# A nanobody against a Bacillus DUF1433 domain-containing protein

Target, the DUF1433 domain-containing protein: MRKRYLFLIIVIILIFFGGYKYREHKNEQKEQVIKDKAEKVAIQYFKEQENLDITVTKFKFTPSDLGSIFVSGHVTTEPTRRILAVVNYKDNYKVESTGLDEEKK

Starting nanobody: EVQLVESGGGVVQPGRSLRLSCAASGFTVSTTLLHWVRQAPGKGLEWIGNINSNGRRYYNPSLKSLVTISRDDSTNTLYLQMNSLRAEDTAIYYCAREGFHDTLFGGAEPSWGKGTLVTVSS

The site spans several target strands and neighboring helices and loops. The binder's framework residues Leu45, Trp47 and Trp112 cover a patch including target Leu66, Phe70 and Leu84. Tyr58 in CDR2 lies against target Arg82 and Gly99 to Asp101, while CDR3 reaches target Lys58, Lys60 and Glu31.

Numbering is sequential along each chain, not by an antibody scheme. Every structure and binding outcome here comes from computation rather than experiment.

## 1. Positions 58, 98 and 101

With binder tyrosine 58 to glutamine, glutamate 98 to glutamine and histidine 101 to tryptophan, predicted affinity falls sharply from the start. Gln58 keeps a hydrogen bond to the target backbone at Arg82 but loses those at Ile83 and Gly99. In CDR3, Gln98 gives up the salt bridge to target Lys58, and Trp101 finds no lasting partner.

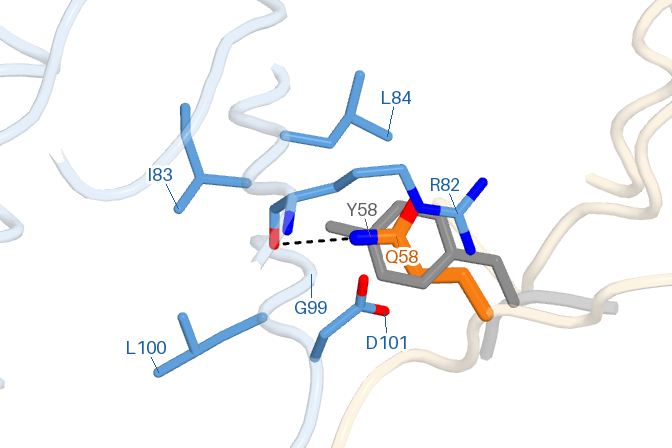
Tyrosine 58 (gray) to glutamine (orange), with target Arg82, Ile83 and Gly99 (blue). These views use one predicted model apiece and draw its polar contacts as dashes; the discussion ignores those that don't recur across predictions.

## 2. Positions 35, 99 and 105

The binder is changed by histidine 35 to valine, glycine 99 to aspartate and phenylalanine 105 to serine, and modelled binding suffers. In CDR1, the smaller Val35 only grazes target Phe70. Asp99 loses glycine's backbone hydrogen bond to target Lys60, and Ser105 leaves the helix where phenylalanine rested.

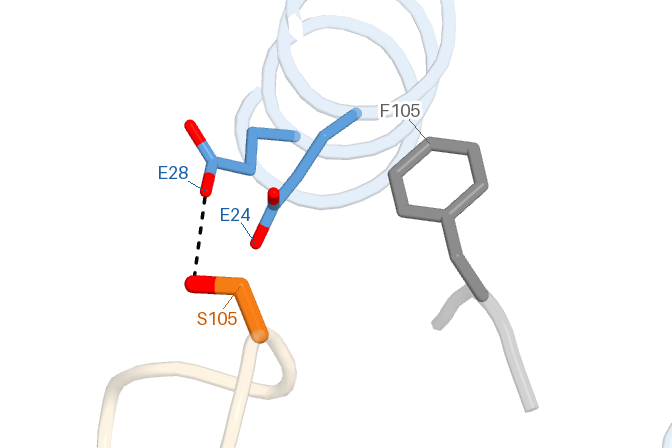
Phenylalanine 105 to serine near target Glu24 and Glu28, with the old binder overlaid on the new pose.

## 3. Positions 58, 99 and 102

The candidate with tyrosine 58 to aspartate, glycine 99 to asparagine and aspartate 102 to arginine is predicted to be much weaker than the start. It has no reliable placement on the target, so its contacts cannot explain the loss.

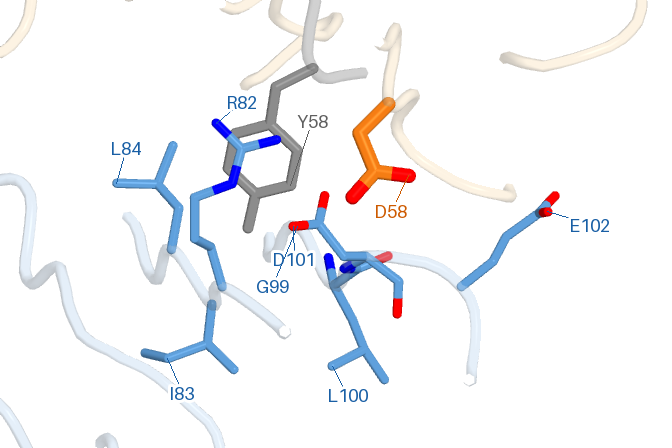
Tyrosine 58 to aspartate, with target Arg82, Asp101 and Glu102.

## 4. Positions 102 and 108

With aspartate 102 to valine and alanine 108 to lysine, the nanobody is expected to bind worse than the start. Val102 trades target Lys60 for Phe61, and Lys108 makes no persistent contact. A more positive CDR3 may suit the target's lysines poorly.

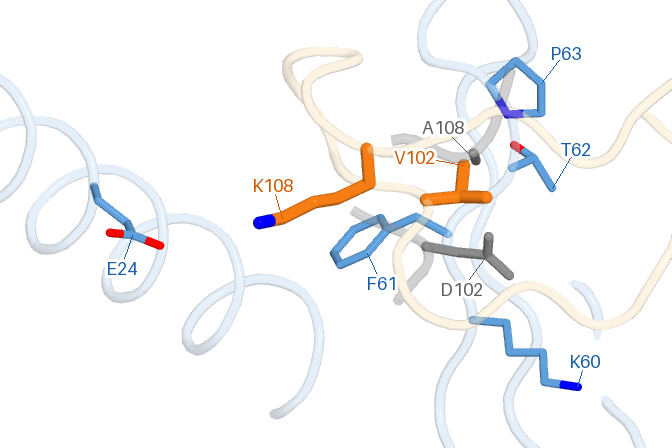
Aspartate 102 to valine and alanine 108 to lysine, with target Lys60 and Phe61.

## 5. Positions 58, 102 and 108

Tyrosine 58 to valine, aspartate 102 to leucine and alanine 108 to threonine are predicted to weaken binding greatly. No dependable complex emerges, so valine's lack of tyrosine's broad ring is only a possible cause.

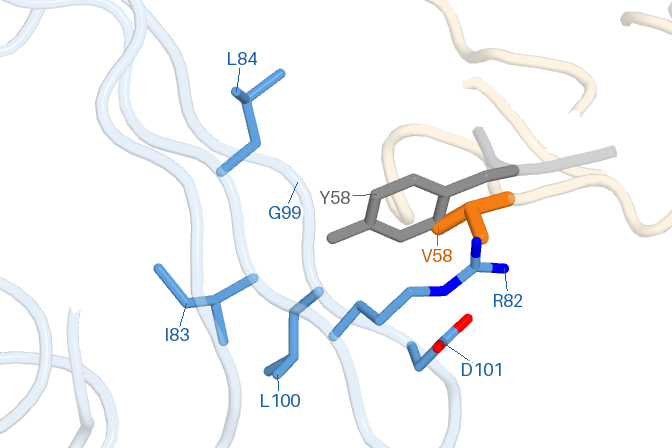
Tyrosine 58 to valine, with target Arg82, Gly99 and Leu100.

## 6. Positions 58 and 98

For tyrosine 58 to isoleucine with glutamate 98 to tyrosine, computed affinity drops steeply. Ile58 touches target Arg82 and Asp101 but loses Gly99, Leu100 and the backbone hydrogen bonds, suggesting that hydrophobicity alone is insufficient here. Neutral Tyr98 forfeits the salt bridge to target Lys58.

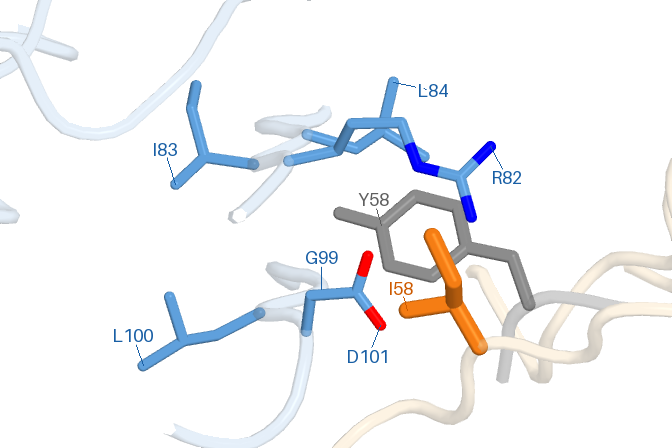
Tyrosine 58 to isoleucine, with target Arg82 and Asp101.

## 7. Positions 98, 102 and 105

The substitutions are glutamate 98 to glutamine, aspartate 102 to glutamate and phenylalanine 105 to leucine, and predicted binding is impaired. The longer Glu102 hydrogen-bonds to the backbone of target Phe59. That apparently cannot offset the lost salt bridge to target Lys58 and Leu105's faint contact with the helix.

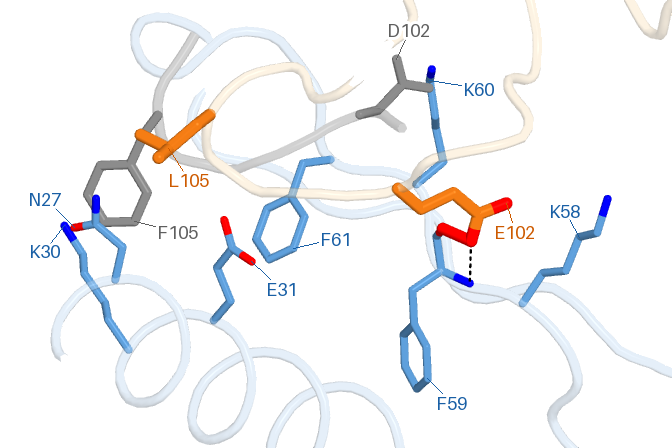
Aspartate 102 to glutamate and phenylalanine 105 to leucine, with target Asn27, Glu31 and Phe59.

## 8. Positions 58, 98 and 99

Against the start, the candidate with tyrosine 58 to aspartate, glutamate 98 to glutamine and glycine 99 to aspartate is the weaker binder in the model. Asp58 and Asp99 form salt bridges with target Arg82 and Lys60, respectively. However, Asp58 sits near the like-charged target Asp101, and both the ring's packing and the bridge to target Lys58 disappear. New ion pairs need not repay the contacts they replace.

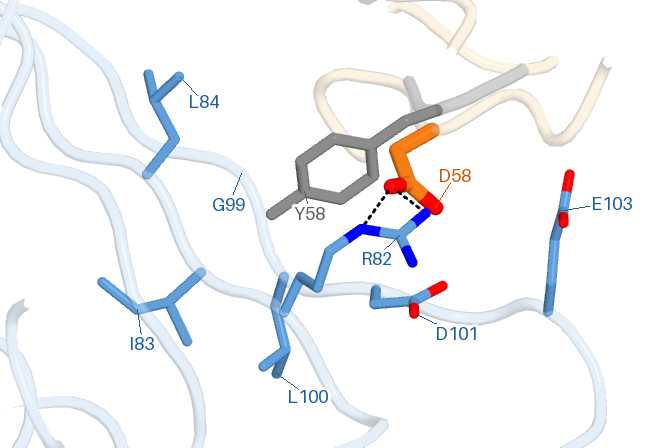
Tyrosine 58 to aspartate, with target Arg82 and Asp101.

## 9. Positions 35, 58 and 100

With histidine 35 to valine, tyrosine 58 to valine and phenylalanine 100 to threonine, the nanobody is expected to bind far worse. Rings that met target Phe70 and Arg82 are removed, but the new arrangement is too uncertain to interpret.

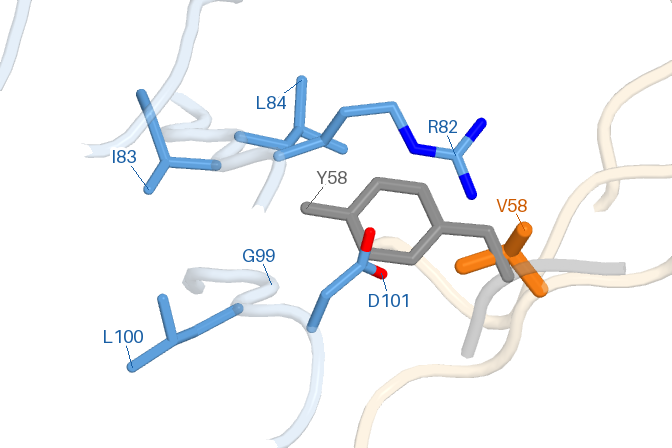
Tyrosine 58 to valine, with target Arg82, Ile83 and Leu84.

## 10. Positions 35 and 58

Histidine 35 to isoleucine and tyrosine 58 to glutamate are predicted to weaken binding severely. The same rings are lost, and an acid might repel target Asp101, though there is no trustworthy structure to confirm this.

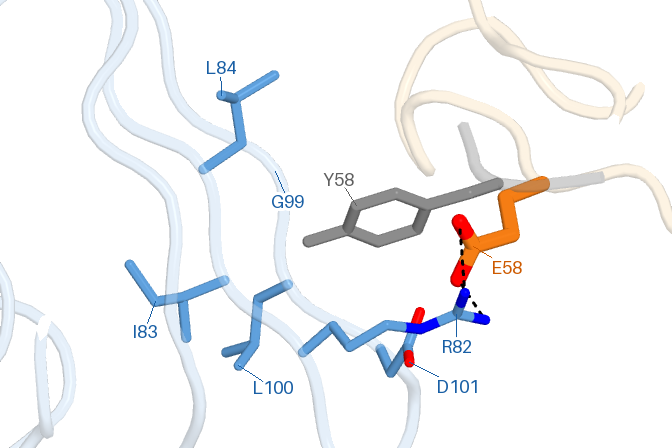
Tyrosine 58 to glutamate, with target Arg82 and Asp101.

## 11. Positions 101, 103 and 109

For histidine 101 to proline, threonine 103 to serine and glutamate 109 to arginine, predicted affinity stays about level. Ser103 hydrogen-bonds to target Glu31, and position 109, previously unengaged, meets target Pro63 and pairs with Asp65. Pro101 stays clear. The contacts do not explain the lack of gain, and the start remains the best design so far.

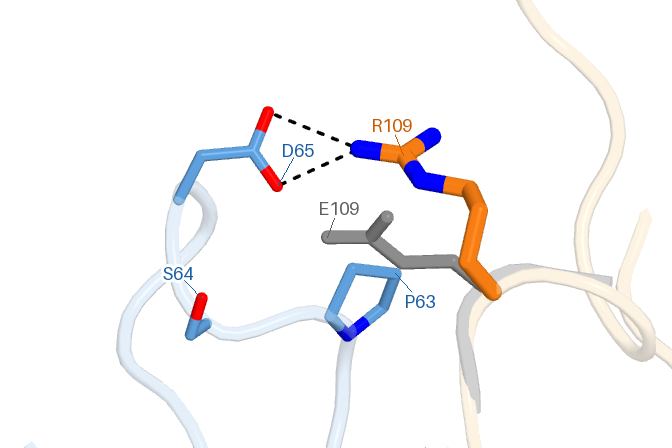
Glutamate 109 to arginine, with target Pro63 and Asp65.

## 12. Positions 98, 100 and 104

CDR3 is changed by glutamate 98 to tryptophan, phenylalanine 100 to glutamate and leucine 104 to tryptophan. A large loss of modelled binding follows. The candidate cannot be placed with confidence, but tryptophan lacks the charge that paired Glu98 with target Lys58.

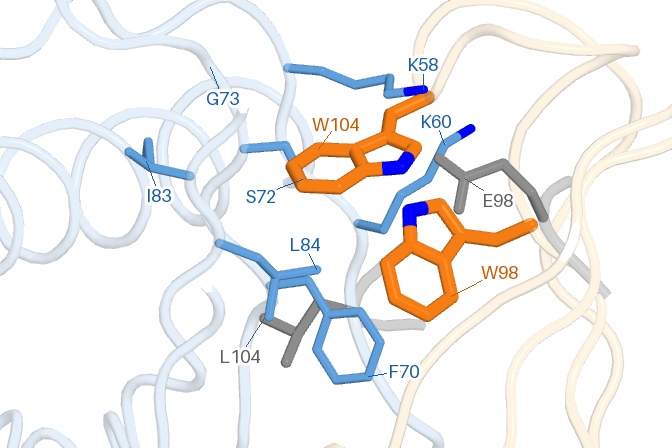
Leucine 104 and glutamate 98 to tryptophan, overlaid on the earlier pose, with target Lys58, Lys60 and Phe70.

## 13. Positions 33 and 98

The candidate with leucine 33 to lysine and glutamate 98 to glutamine is predicted to be far weaker than the start. Its geometry is unresolved. Adding a positive charge and removing a negative one near target Lys58 may turn attraction into repulsion.

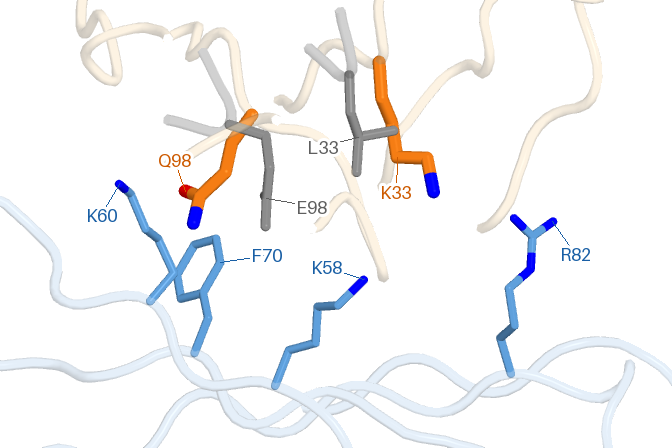
Glutamate 98 to glutamine and leucine 33 to lysine, with target Lys58 and Lys60.

## 14. Positions 109 and 110

With glutamate 109 to tyrosine and proline 110 to leucine, the nanobody is expected to bind better than the start. Neither original CDR3 residue holds the target steadily. Tyr109 now hydrogen-bonds to target Glu31 and rests on Phe61, both of which binder Leu104 releases. Leu110 nestles against target Lys60, Phe61, Thr62 and Phe70.

The backbones of binder Ala108 and Leu110 also pair with that of target Phe61. Leucine has the amide hydrogen that proline lacks, which may allow this strand pairing. Both substitutions are carried forward.

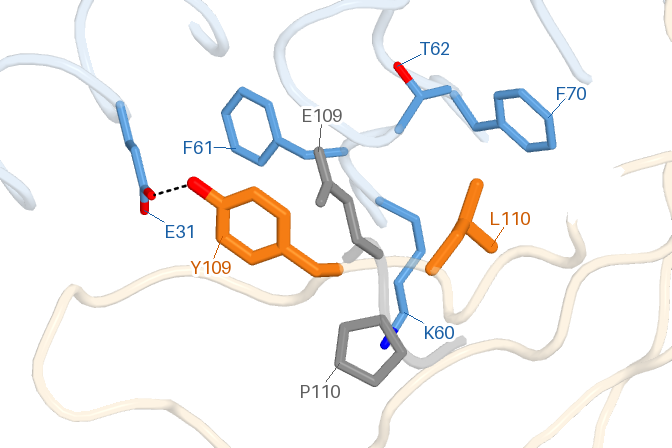
Proline 110 to leucine and glutamate 109 to tyrosine near target Glu31, Phe61 and Phe70, with the old binder overlaid on the new pose.

## 15. Positions 57 and 105

Arginine 57 to valine and phenylalanine 105 to threonine are predicted to leave binding about equal to the best design so far. Either residue at 57 merely brushes target Arg82, and Phe105 by now only skims target Glu28, so there is probably little to lose. Neither substitution is kept.

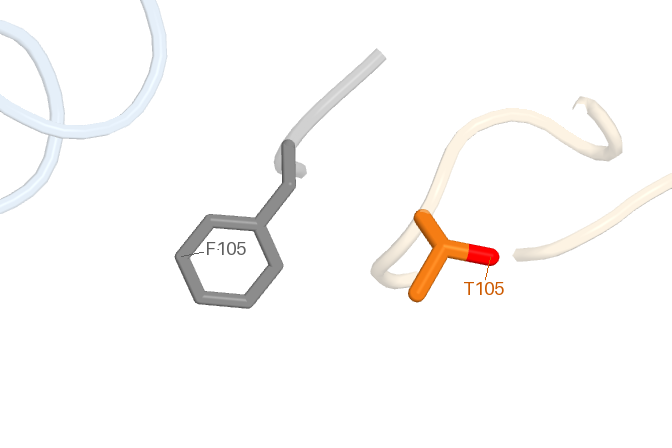
Phenylalanine 105 to threonine, with the old binder overlaid on the new pose and no target residue close enough to draw.

## 16. Positions 58, 107 and 108

For tyrosine 58 to phenylalanine, glycine 107 to alanine and alanine 108 to tyrosine, computed affinity rises above the best design so far. Without the hydroxyl, Phe58 loses its hydrogen bonds but extends its packing to target Ile83 and Leu84, suggesting that the ring matters more. Ala107 loses a backbone hydrogen bond to target Glu31, while Tyr108 keeps the pairing with target Phe61. All three are retained, and none can be credited alone.

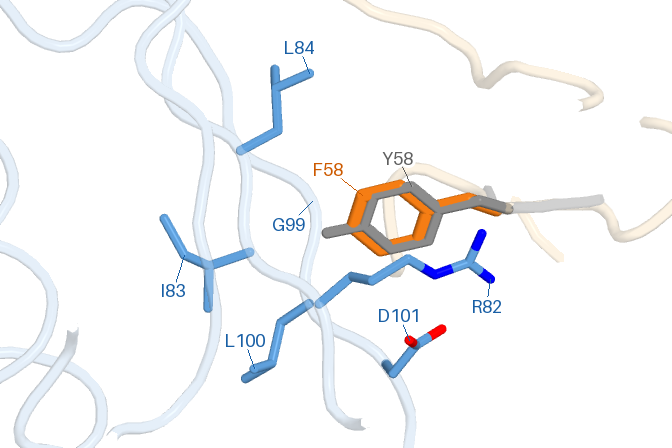
Tyrosine 58 to phenylalanine, with target Arg82, Ile83, Leu84 and Leu100.

## What the target wants

Candidate 16 is the best overall, carrying Phe58, Ala107, Tyr108, Tyr109 and Leu110, and is predicted to bind far better than the start.

Final nanobody: EVQLVESGGGVVQPGRSLRLSCAASGFTVSTTLLHWVRQAPGKGLEWIGNINSNGRRFYNPSLKSLVTISRDDSTNTLYLQMNSLRAEDTAIYYCAREGFHDTLFGAYYLSWGKGTLVTVSS

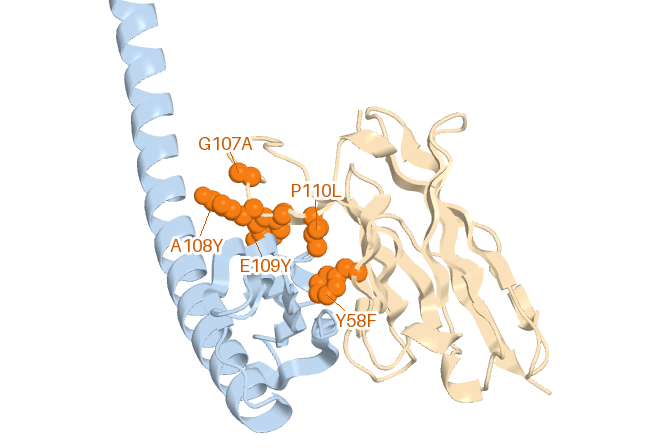
The final complex, with the target pale blue, the binder pale orange and changed side chains as orange spheres.

Because substitutions always come in groups, preferences at single positions are inferences. The predictions favor an aromatic ring at binder position 58, an acid at 98 facing target Lys58, and glycine at 99. They also favor tyrosine at 109 together with leucine at 110, whose backbone pairs with target Phe61. His35 and the unvaried framework residues Leu45, Trp47 and Trp112 cover the hydrophobic patch around target Phe70.

The changes to avoid are those that consistently accompany weaker predicted binding: a nonaromatic residue at 58, loss of the charge at 98, and replacement of binder His35, Gly99 or Asp102.